Reading the interface of a minibinder for a PadR regulator

The surface covered by the starting binder mixes oily side chains with small glycines and a scattering of charges. It belongs to the PadR N-terminal domain-containing transcription regulator of Flavonifractor plautii, and the binder is a 64-residue protein with three helices.

Target sequence: MTKLLVLGLLDGGPMSGYDLQQKLGGADAERWGGVLPGSIYHALKKLEGEGCIALAGVEQTGYRQKAVYRITEAGRNHLHTLIADALRASSALYPTTLYSALSLADKLPPAEVRLALEEQRRRLEAEYAALERGRAGNEGQEVPPLARITIDNMVDIVQRQRRCVEELLAAVGEAP

Starting binder sequence: GKKKKTKFEQMKEFLEDGRKTKNYGLYIFIFPLMVFFHHDELTEEELKELKKLYKELVEASKKQ

The predicted pose of the binder on its target:
């Protein structure tokens, strides 16, 4: 995912690795775009090694030099392939940490499991309320359908997780 | 040291960069996500200014 968004930004013109890091970080790409922390410079190294980007120049800022990269024609072809592949892929499995903990839940007293799940429920309720306020923040604006559907899906995932935790709490309360 | 940019400043610069680079589709997709995640970090007046700039970016994309 990091290579995809880096190439997508570079398709708009040359950028330094620092510019890419600031842009993607400021755009919350770690929250929605599958960008891993600290992955941008590794992606640049890979893309350069693959011939998808090339050094376009060096910018001097005080005593620091910043490599500026441009996308190549091979990089544009690769970008199109990466977009198509990402649109075909499934990423529906989520969350993984909860499922691991549930597989081991019998190692705790049921009351302790219930209290922990009640805390998760409260956190999810707060997260849902915050996301709904954020969704409402776009009211009156021309939001592209793909972006609107993406935002709605993220809200629905939190709501589905709330229901999951409610169902888990009911199941723990029934266990002999 | 140097002052850290506010979220408002980051979002304003993001929209300005969209205008400069003309990479419209990507920036128009991302900006609503920034509002979605950071609405609570903005004043009413800041959000109003950002929405105006966003509308200008969308209008610029239609003149392509």
């Amino acid at each position: 995912m990091t290579k995809l968004l880096v190439l997508g930004l570079l398709d708009g013109g040359p950028m330094s690795g620092y510019d890419l890091q600031q842009k993607l970080g400021g755009a919350d790409a770690e929250r929605w775009g599958g960008v891993l922390p600290g992955s941008i410079y590794h992606a640049l190294k890979k893309l350069e090694g693959e011939g998808c980007i090339a050094l376009a120049g060096v910018e001097q800022t005080g005593y620091r030099q910043k490599a500026v990269y441009r996308i190549t024609e091979a990089g544009r072809n690769h970008l199109h392939t990466l977009i198509a592949d990402a649109l075909r892929a499934s990423s529906a499995l989520y969350p993984t940490t909860l499922y691991s903990a549930l597989s081991l839940a019998d190692k705790l007293p049921p009351a302790e499991v219930r209290l922990a799940l009640e805390e998760q429920r409260r956190r999810l309720e707060a997260e849902y309320a915050a996301l709904e306020r954020g969704r409402a923040g776009n009211e009156g604006q021309e939001v592209p359908p793909l972006a609107r559907i993406t935002i709605d899906n993220m809200v629905d995932i939190v709501q589905r997780q709330r229901r999951c935790v409610e169902e888990l709490l009911a199941a723990v309360g029934e266990a002999p | 040291g140097k002052k850290k940019k506010t979220k408002f400043e980051q979002m304003k610069e993001f929209l300005e960069d969209g205008r400069k680079t003309k990479n419209y589709g990507l920036y128009i997709f991302i900006f609503p996500l920034m509002v979605f995640f950071h609405h609570d970090e903005l004043t009413e007046e800041e959000l109003k200014e950002l929405k105006k700039l966003y509308k200008e970016l969308v209008e610029a994309s239609k003149k392509q």

Nothing here is measured in a lab: the structures and the outcomes are all computed. Each trial makes one substitution in the binder and compares it with the best design so far. A substitution is carried forward only if the prediction improves.

Problem: Which is predicted to bind more tightly, the p.Ala60Lys variant or the starting design?

Solution: The starting design. Neither alanine nor lysine at this spot in the binder's third helix makes a lasting contact with the target, so the contacts leave the decline unexplained.

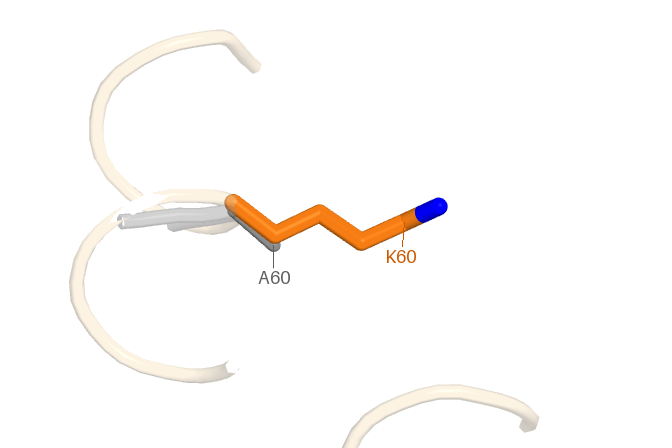
Close-up of p.Ala60Lys, with the old side chain gray and the new one orange; target residues, blue in these views, are too distant to appear here. Dashes in these pictures mark polar contacts in a single prediction; the text goes by what most predictions agree on, which may be fewer bonds.

Problem: Does predicted binding go down after p.Tyr54Lys?

Solution: Yes, steeply. Tyr54, in the third helix, rests against target Gln141 and hydrogen bonds to the backbone of Glu142. With lysine, the binder cannot be placed reliably. A flexible, charged chain is probably a poor stand-in for a flat ring with a polar tip.

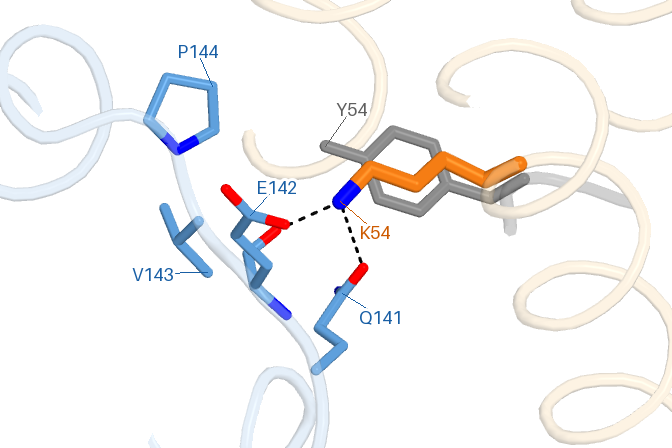
Close-up of p.Tyr54Lys with target Gln141, Glu142, Val143 and Pro144.

Problem: Going by the prediction, is p.Phe36Trp one to keep, cut or shrug at?

Solution: Cut; modelled binding worsens. Phe36, in the second helix, nestles among target Leu131, Gly134, Arg135, Ile151, Met154 and Val155. Tryptophan keeps most of these neighbors and adds a hydrogen bond to the Leu131 backbone, but loses Arg135. The larger ring may fit this mostly oily pocket less comfortably.

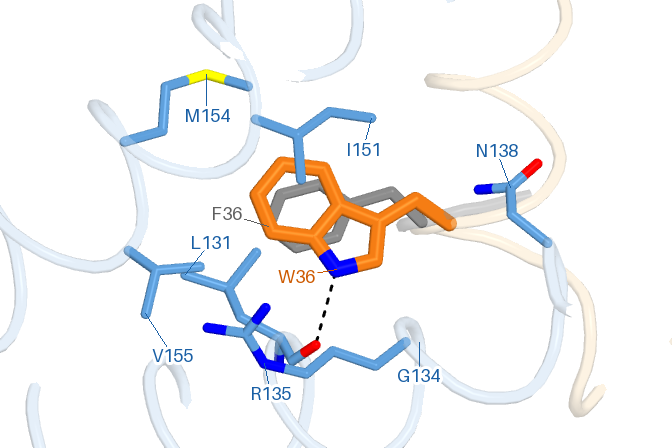
Close-up of p.Phe36Trp with target residues including Leu131, Gly134, Arg135, Ile151 and Met154.

Problem: Would switching to p.Asn23Glu improve the predicted hold on the target?

Solution: No, it is a large setback. From the loop between the first two helices, Asn23 hydrogen bonds to the backbone of target Gly8 and lies against Gly12. The variant's position is uncertain. Asparagine's amide can donate a hydrogen bond to a backbone carbonyl, whereas charged glutamate cannot, which may account for the loss.

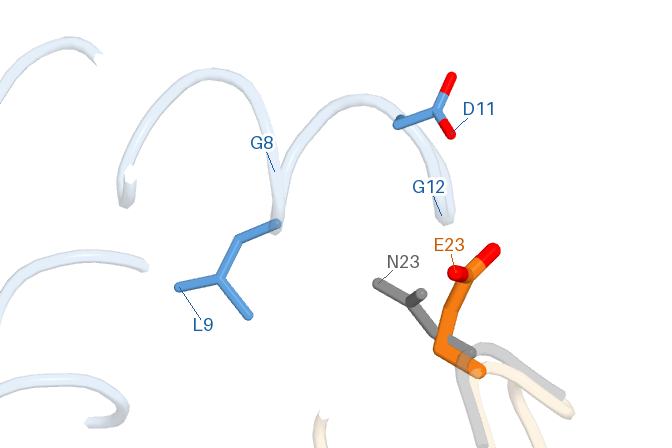
Close-up of p.Asn23Glu with target Gly8, Leu9, Asp11 and Gly12.

Problem: Is p.Phe37Glu enhancing, neutral or detrimental for computed affinity?

Solution: Strongly detrimental. Phe37, in the second helix, presses against target Asp28, Arg31, Trp32 and Met154. No dependable arrangement emerges with glutamate, which likely suffers both from losing the ring and from bringing a negative charge near Asp28.

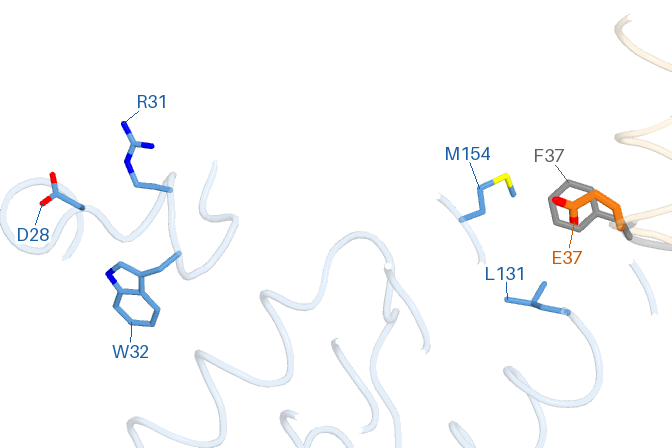
Close-up of p.Phe37Glu with target Asp28, Arg31, Trp32, Leu131 and Met154.

Problem: Is the predicted effect of p.Lys62Tyr on affinity positive, negative or null?

Solution: Very negative. Lys62, near the end of the third helix, forms a salt bridge with target Glu142. Tyrosine has no positive charge to offer that partner, a plausible reason why the modelled complex becomes uncertain.

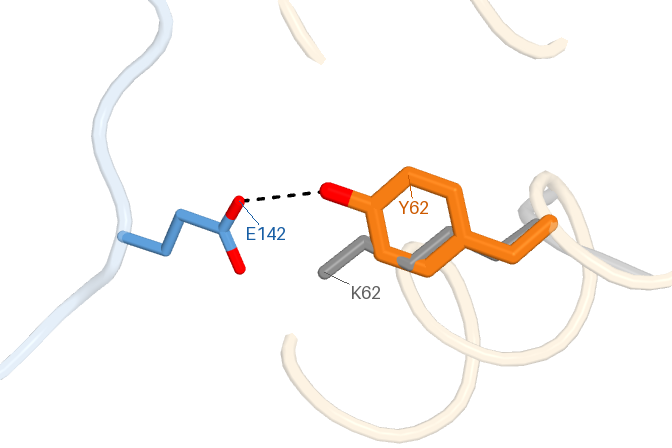
Close-up of p.Lys62Tyr with target Glu142.

Problem: Between p.Met34Gly and the best design so far, which is expected to bind more tightly?

Solution: The best design so far, by a wide margin. Met34, in the second helix, leans on target Ala27. Glycine removes that side chain and tends to loosen helices, and either change could explain why the variant finds no convincing placement.

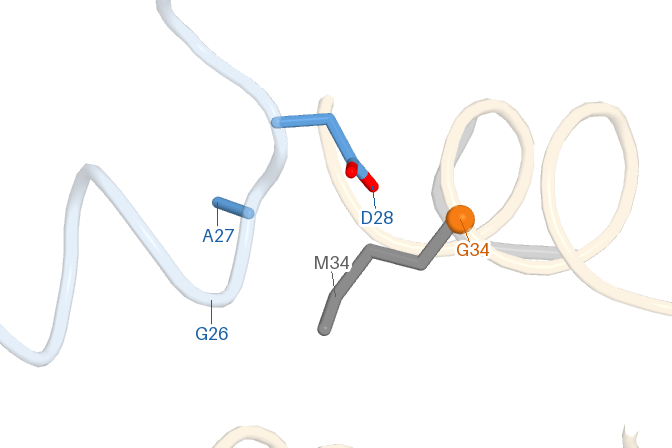
Close-up of p.Met34Gly, overlaid on the earlier design's pose, with target Gly26, Ala27 and Asp28.

Problem: Does modelled binding weaken with p.Lys62Met?

Solution: Yes, sharply. Methionine is long and flexible like lysine, but cannot form the salt bridge to target Glu142, and the docking is again unresolved. With both a ring and a neutral chain faring badly, charge seems to be what this position contributes.

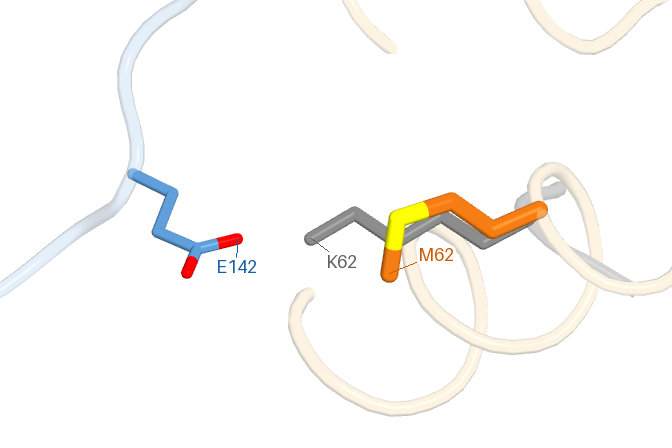
Close-up of p.Lys62Met with target Glu142.

Problem: What is the call on p.Lys7Pro: keep, cut or indifferent?

Solution: Cut; predicted binding falls. Lys7, in the first helix, only grazes target Gly26, and the proline variant has no trustworthy placement. With so little contact to lose, the cost may come from proline's constraints on the helical backbone.

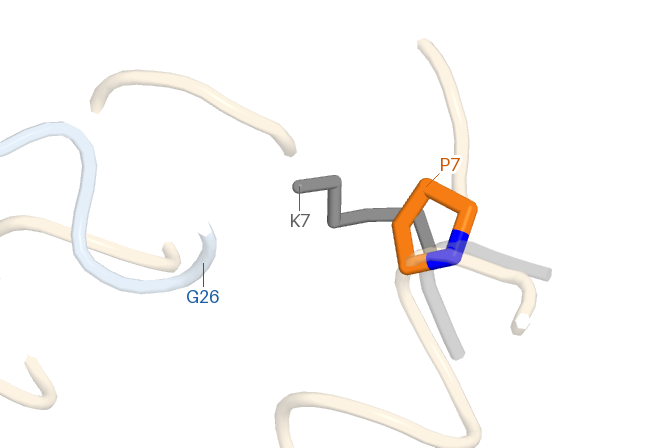
Close-up of p.Lys7Pro with target Gly26.

Problem: Would p.Lys51Gln be a predicted improvement on the best design so far?

Solution: No, a setback. Lys51, in the third helix, hydrogen bonds to the backbone of target Gly137 and Glu139 and touches Gln141. Glutamine is shorter and uncharged, so it may hold that stretch less well while offering nothing in return. Where the variant sits remains unclear.

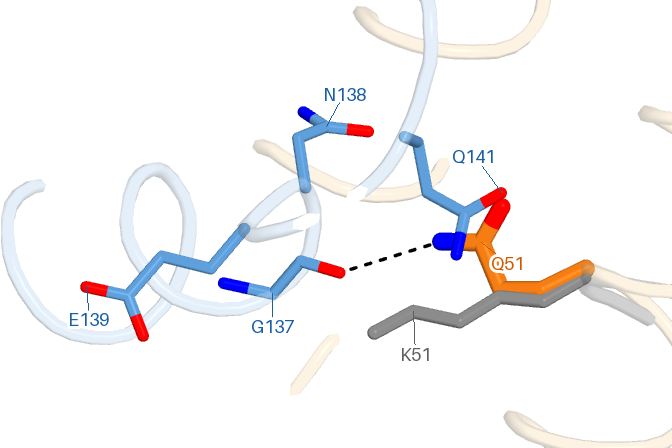
Close-up of p.Lys51Gln with target Gly137, Asn138, Glu139 and Gln141.

Problem: How does p.Asp40Tyr classify for predicted affinity: enhancing, neutral or detrimental?

Solution: Detrimental. Asp40, in the second helix, makes a salt bridge with target Arg133. Tyrosine trades the negative charge for a bulky ring, and losing that pairing may be why no clear binding geometry appears.

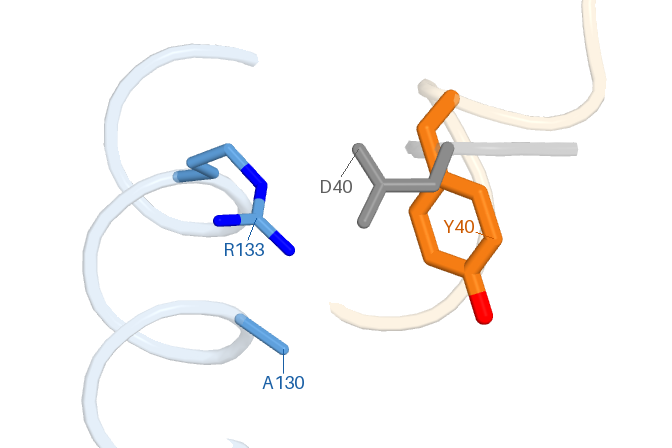
Close-up of p.Asp40Tyr with target Ala130 and Arg133.

Problem: Does p.Tyr54Phe have a positive, negative or null effect on computed affinity?

Solution: Negative. Phenylalanine retains the ring that lies against target Gln141 but lacks a hydroxyl to bond with the Glu142 backbone, and its placement is doubtful. The drop is smaller than with lysine, suggesting that both ring and hydroxyl contribute.

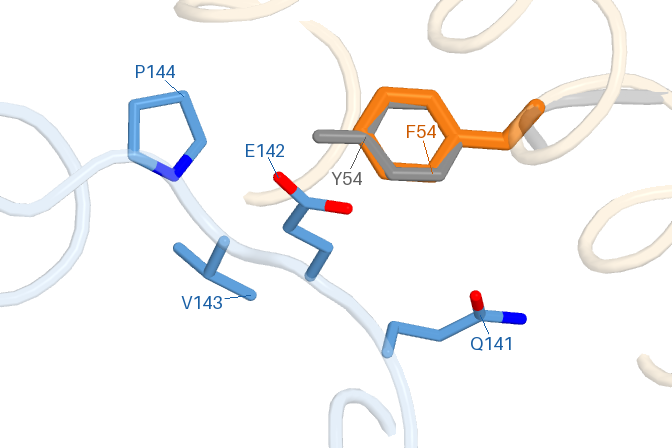
Close-up of p.Tyr54Phe, overlaid on the earlier design's pose, with target Gln141, Glu142, Val143 and Pro144.

Problem: Which has the tighter modelled grip, p.Val58Lys or the best design so far?

Solution: The best design so far. Val58, in the third helix, just brushes target Glu142. A lysine might seem a natural partner for that acid, yet the variant settles into no reliable position. The contacts do not say why.

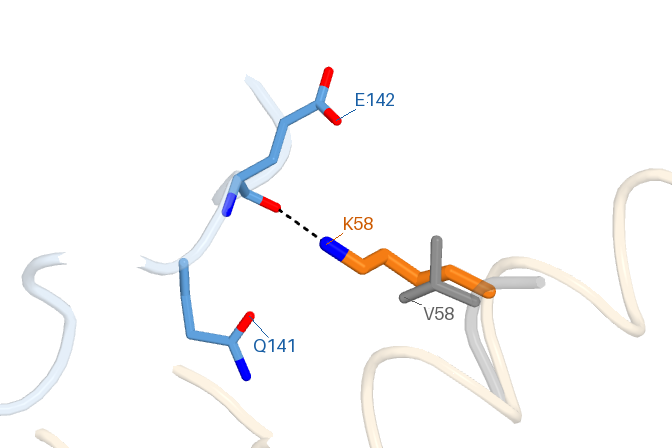
Close-up of p.Val58Lys with target Gln141 and Glu142.

Problem: Is binding predicted to drop after p.Lys51Phe?

Solution: No, it rises, and this variant becomes the best design so far. Lysine's hydrogen bonds to target Gly137 and Glu139 disappear, along with its contact with Gln141, and phenylalanine has no consistent target partner. Instead the binder shifts, and the backbone of its Gly25 gains a hydrogen bond to target Asp106.

The benefit therefore seems indirect. Glutamine also removes the lysine and fares worse, so something about phenylalanine presumably favors the new arrangement, though the contacts do not reveal what.

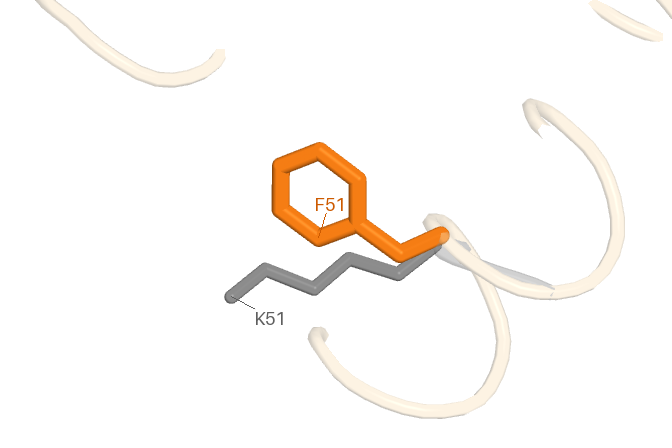
Close-up of p.Lys51Phe, with the earlier binder overlaid on the variant's pose and no target residue near enough to draw.

Problem: Should p.Gln10Val be kept, cut or treated with indifference?

Solution: Cut; predicted binding is far worse than with p.Lys51Phe alone. Gln10, in the first helix, makes only glancing contact with target Gly26, too little to explain why the complex becomes so uncertain. Valine's branched side chain is less suited to helices, which may contribute.

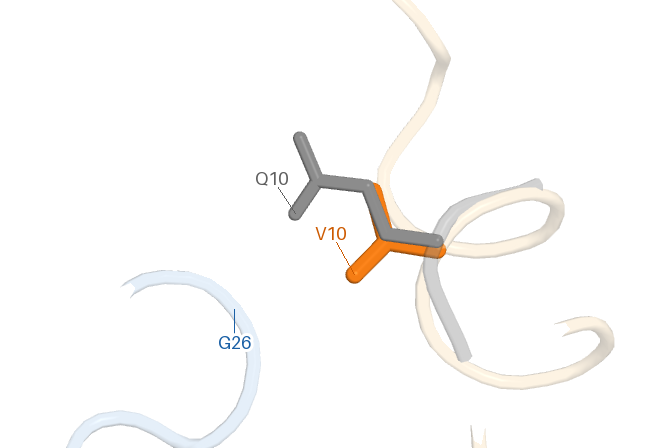
Close-up of p.Gln10Val with target Gly26.

Problem: Would adding p.Leu26Lys to the best design so far improve its expected binding?

Solution: No, it is a major step back. Leu26, early in the second helix, now fits against target Leu9, Ser103 and Leu104. Lysine yields no credible pose, probably because it forces a charge into a snug, largely hydrophobic site.

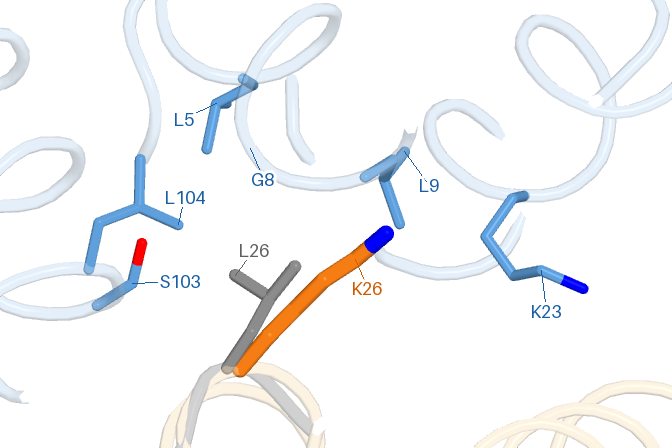
Close-up of p.Leu26Lys, overlaid on the earlier design's pose, with target residues including Leu9, Ser103 and Leu104.

Problem: In the prediction, is p.Phe37Tyr enhancing, neutral or detrimental?

Solution: Enhancing, and it joins p.Lys51Phe in the best design so far. In the shifted arrangement, Phe37 lies against target Asp28 and Arg31, and tyrosine keeps the same partners. No new hydrogen bond explains the gain. A hydroxyl may simply suit these charged surroundings while the ring preserves the packing that glutamate could not supply.

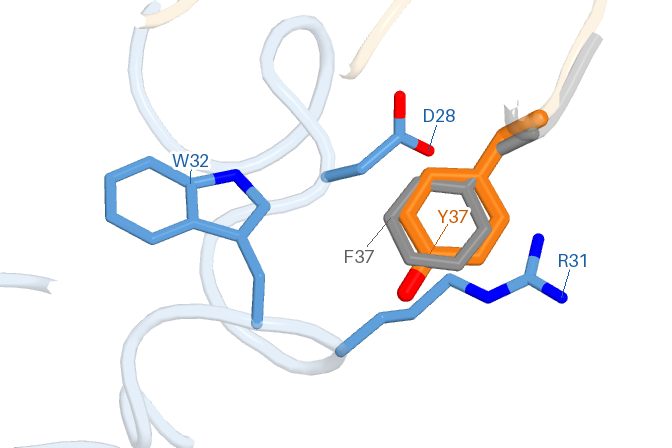
Close-up of p.Phe37Tyr with target Asp28, Arg31 and Trp32.

Problem: Is the modelled effect of p.Thr21Arg on affinity positive, negative or null?

Solution: Positive, so it is carried forward. Thr21, in the first helix, touches only target Gly12. Arginine keeps that contact, extends to Met15 and hydrogen bonds to the backbone of Gly13 and Pro14. Its length and hydrogen-bond donors appear well matched to this target loop.

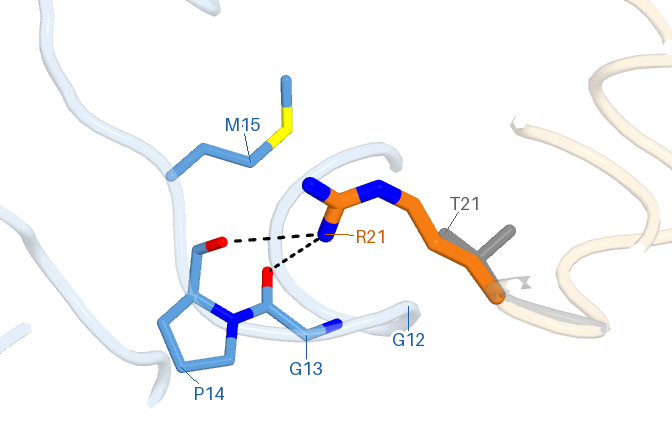
Close-up of p.Thr21Arg with target Gly12, Gly13, Pro14 and Met15.

The best design overall carries p.Thr21Arg + p.Phe37Tyr + p.Lys51Phe. It is predicted to bind far better than the starting design, with a confidently modelled interface.

Final binder sequence: GKKKKTKFEQMKEFLEDGRKRKNYGLYIFIFPLMVFYHHDELTEEELKELFKLYKELVEASKKQ

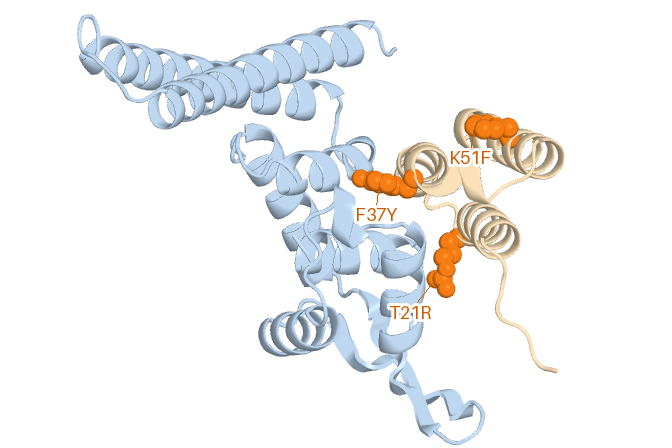
The whole final complex, with the target pale blue, the binder pale orange and the side chains that differ from the start as orange spheres.

For this target, the predictions favor a hydrophobic second helix bordered by polar contacts. Binder Leu26 and Tyr27 cover target Leu9, while Phe29, Ile30 and Leu33 gather around Trp32 and Met34 meets Ala27. Beside target Asp28 and Arg31, they favor an aromatic ring at binder position 37, preferably tyrosine, with neighboring His38 hydrogen bonding to Asp28.

At the border, they favor hydrogen-bond donors: binder Arg21 for the backbone of target Gly13 and Pro14, and Asn23 for the Gly8 backbone, with a further bond to Lys107. Binder Phe14 and Asp17 meet target Lys23, and the backbone at binder positions 25 and 26 bonds to target Asp106 and Ser103. Several of these contacts are never varied, so their individual worth is unknown.

Phenylalanine is favored at binder position 51 despite having no steady partner. Binder Phe36, Asp40, Tyr54 and Lys62 matter in the starting pose but lie outside the final interface, so their lessons may not transfer. The predictions argue against lysine at 26, glutamate at 23 or 37, and helix-unfriendly choices such as proline at 7, valine at 10 and glycine at 34.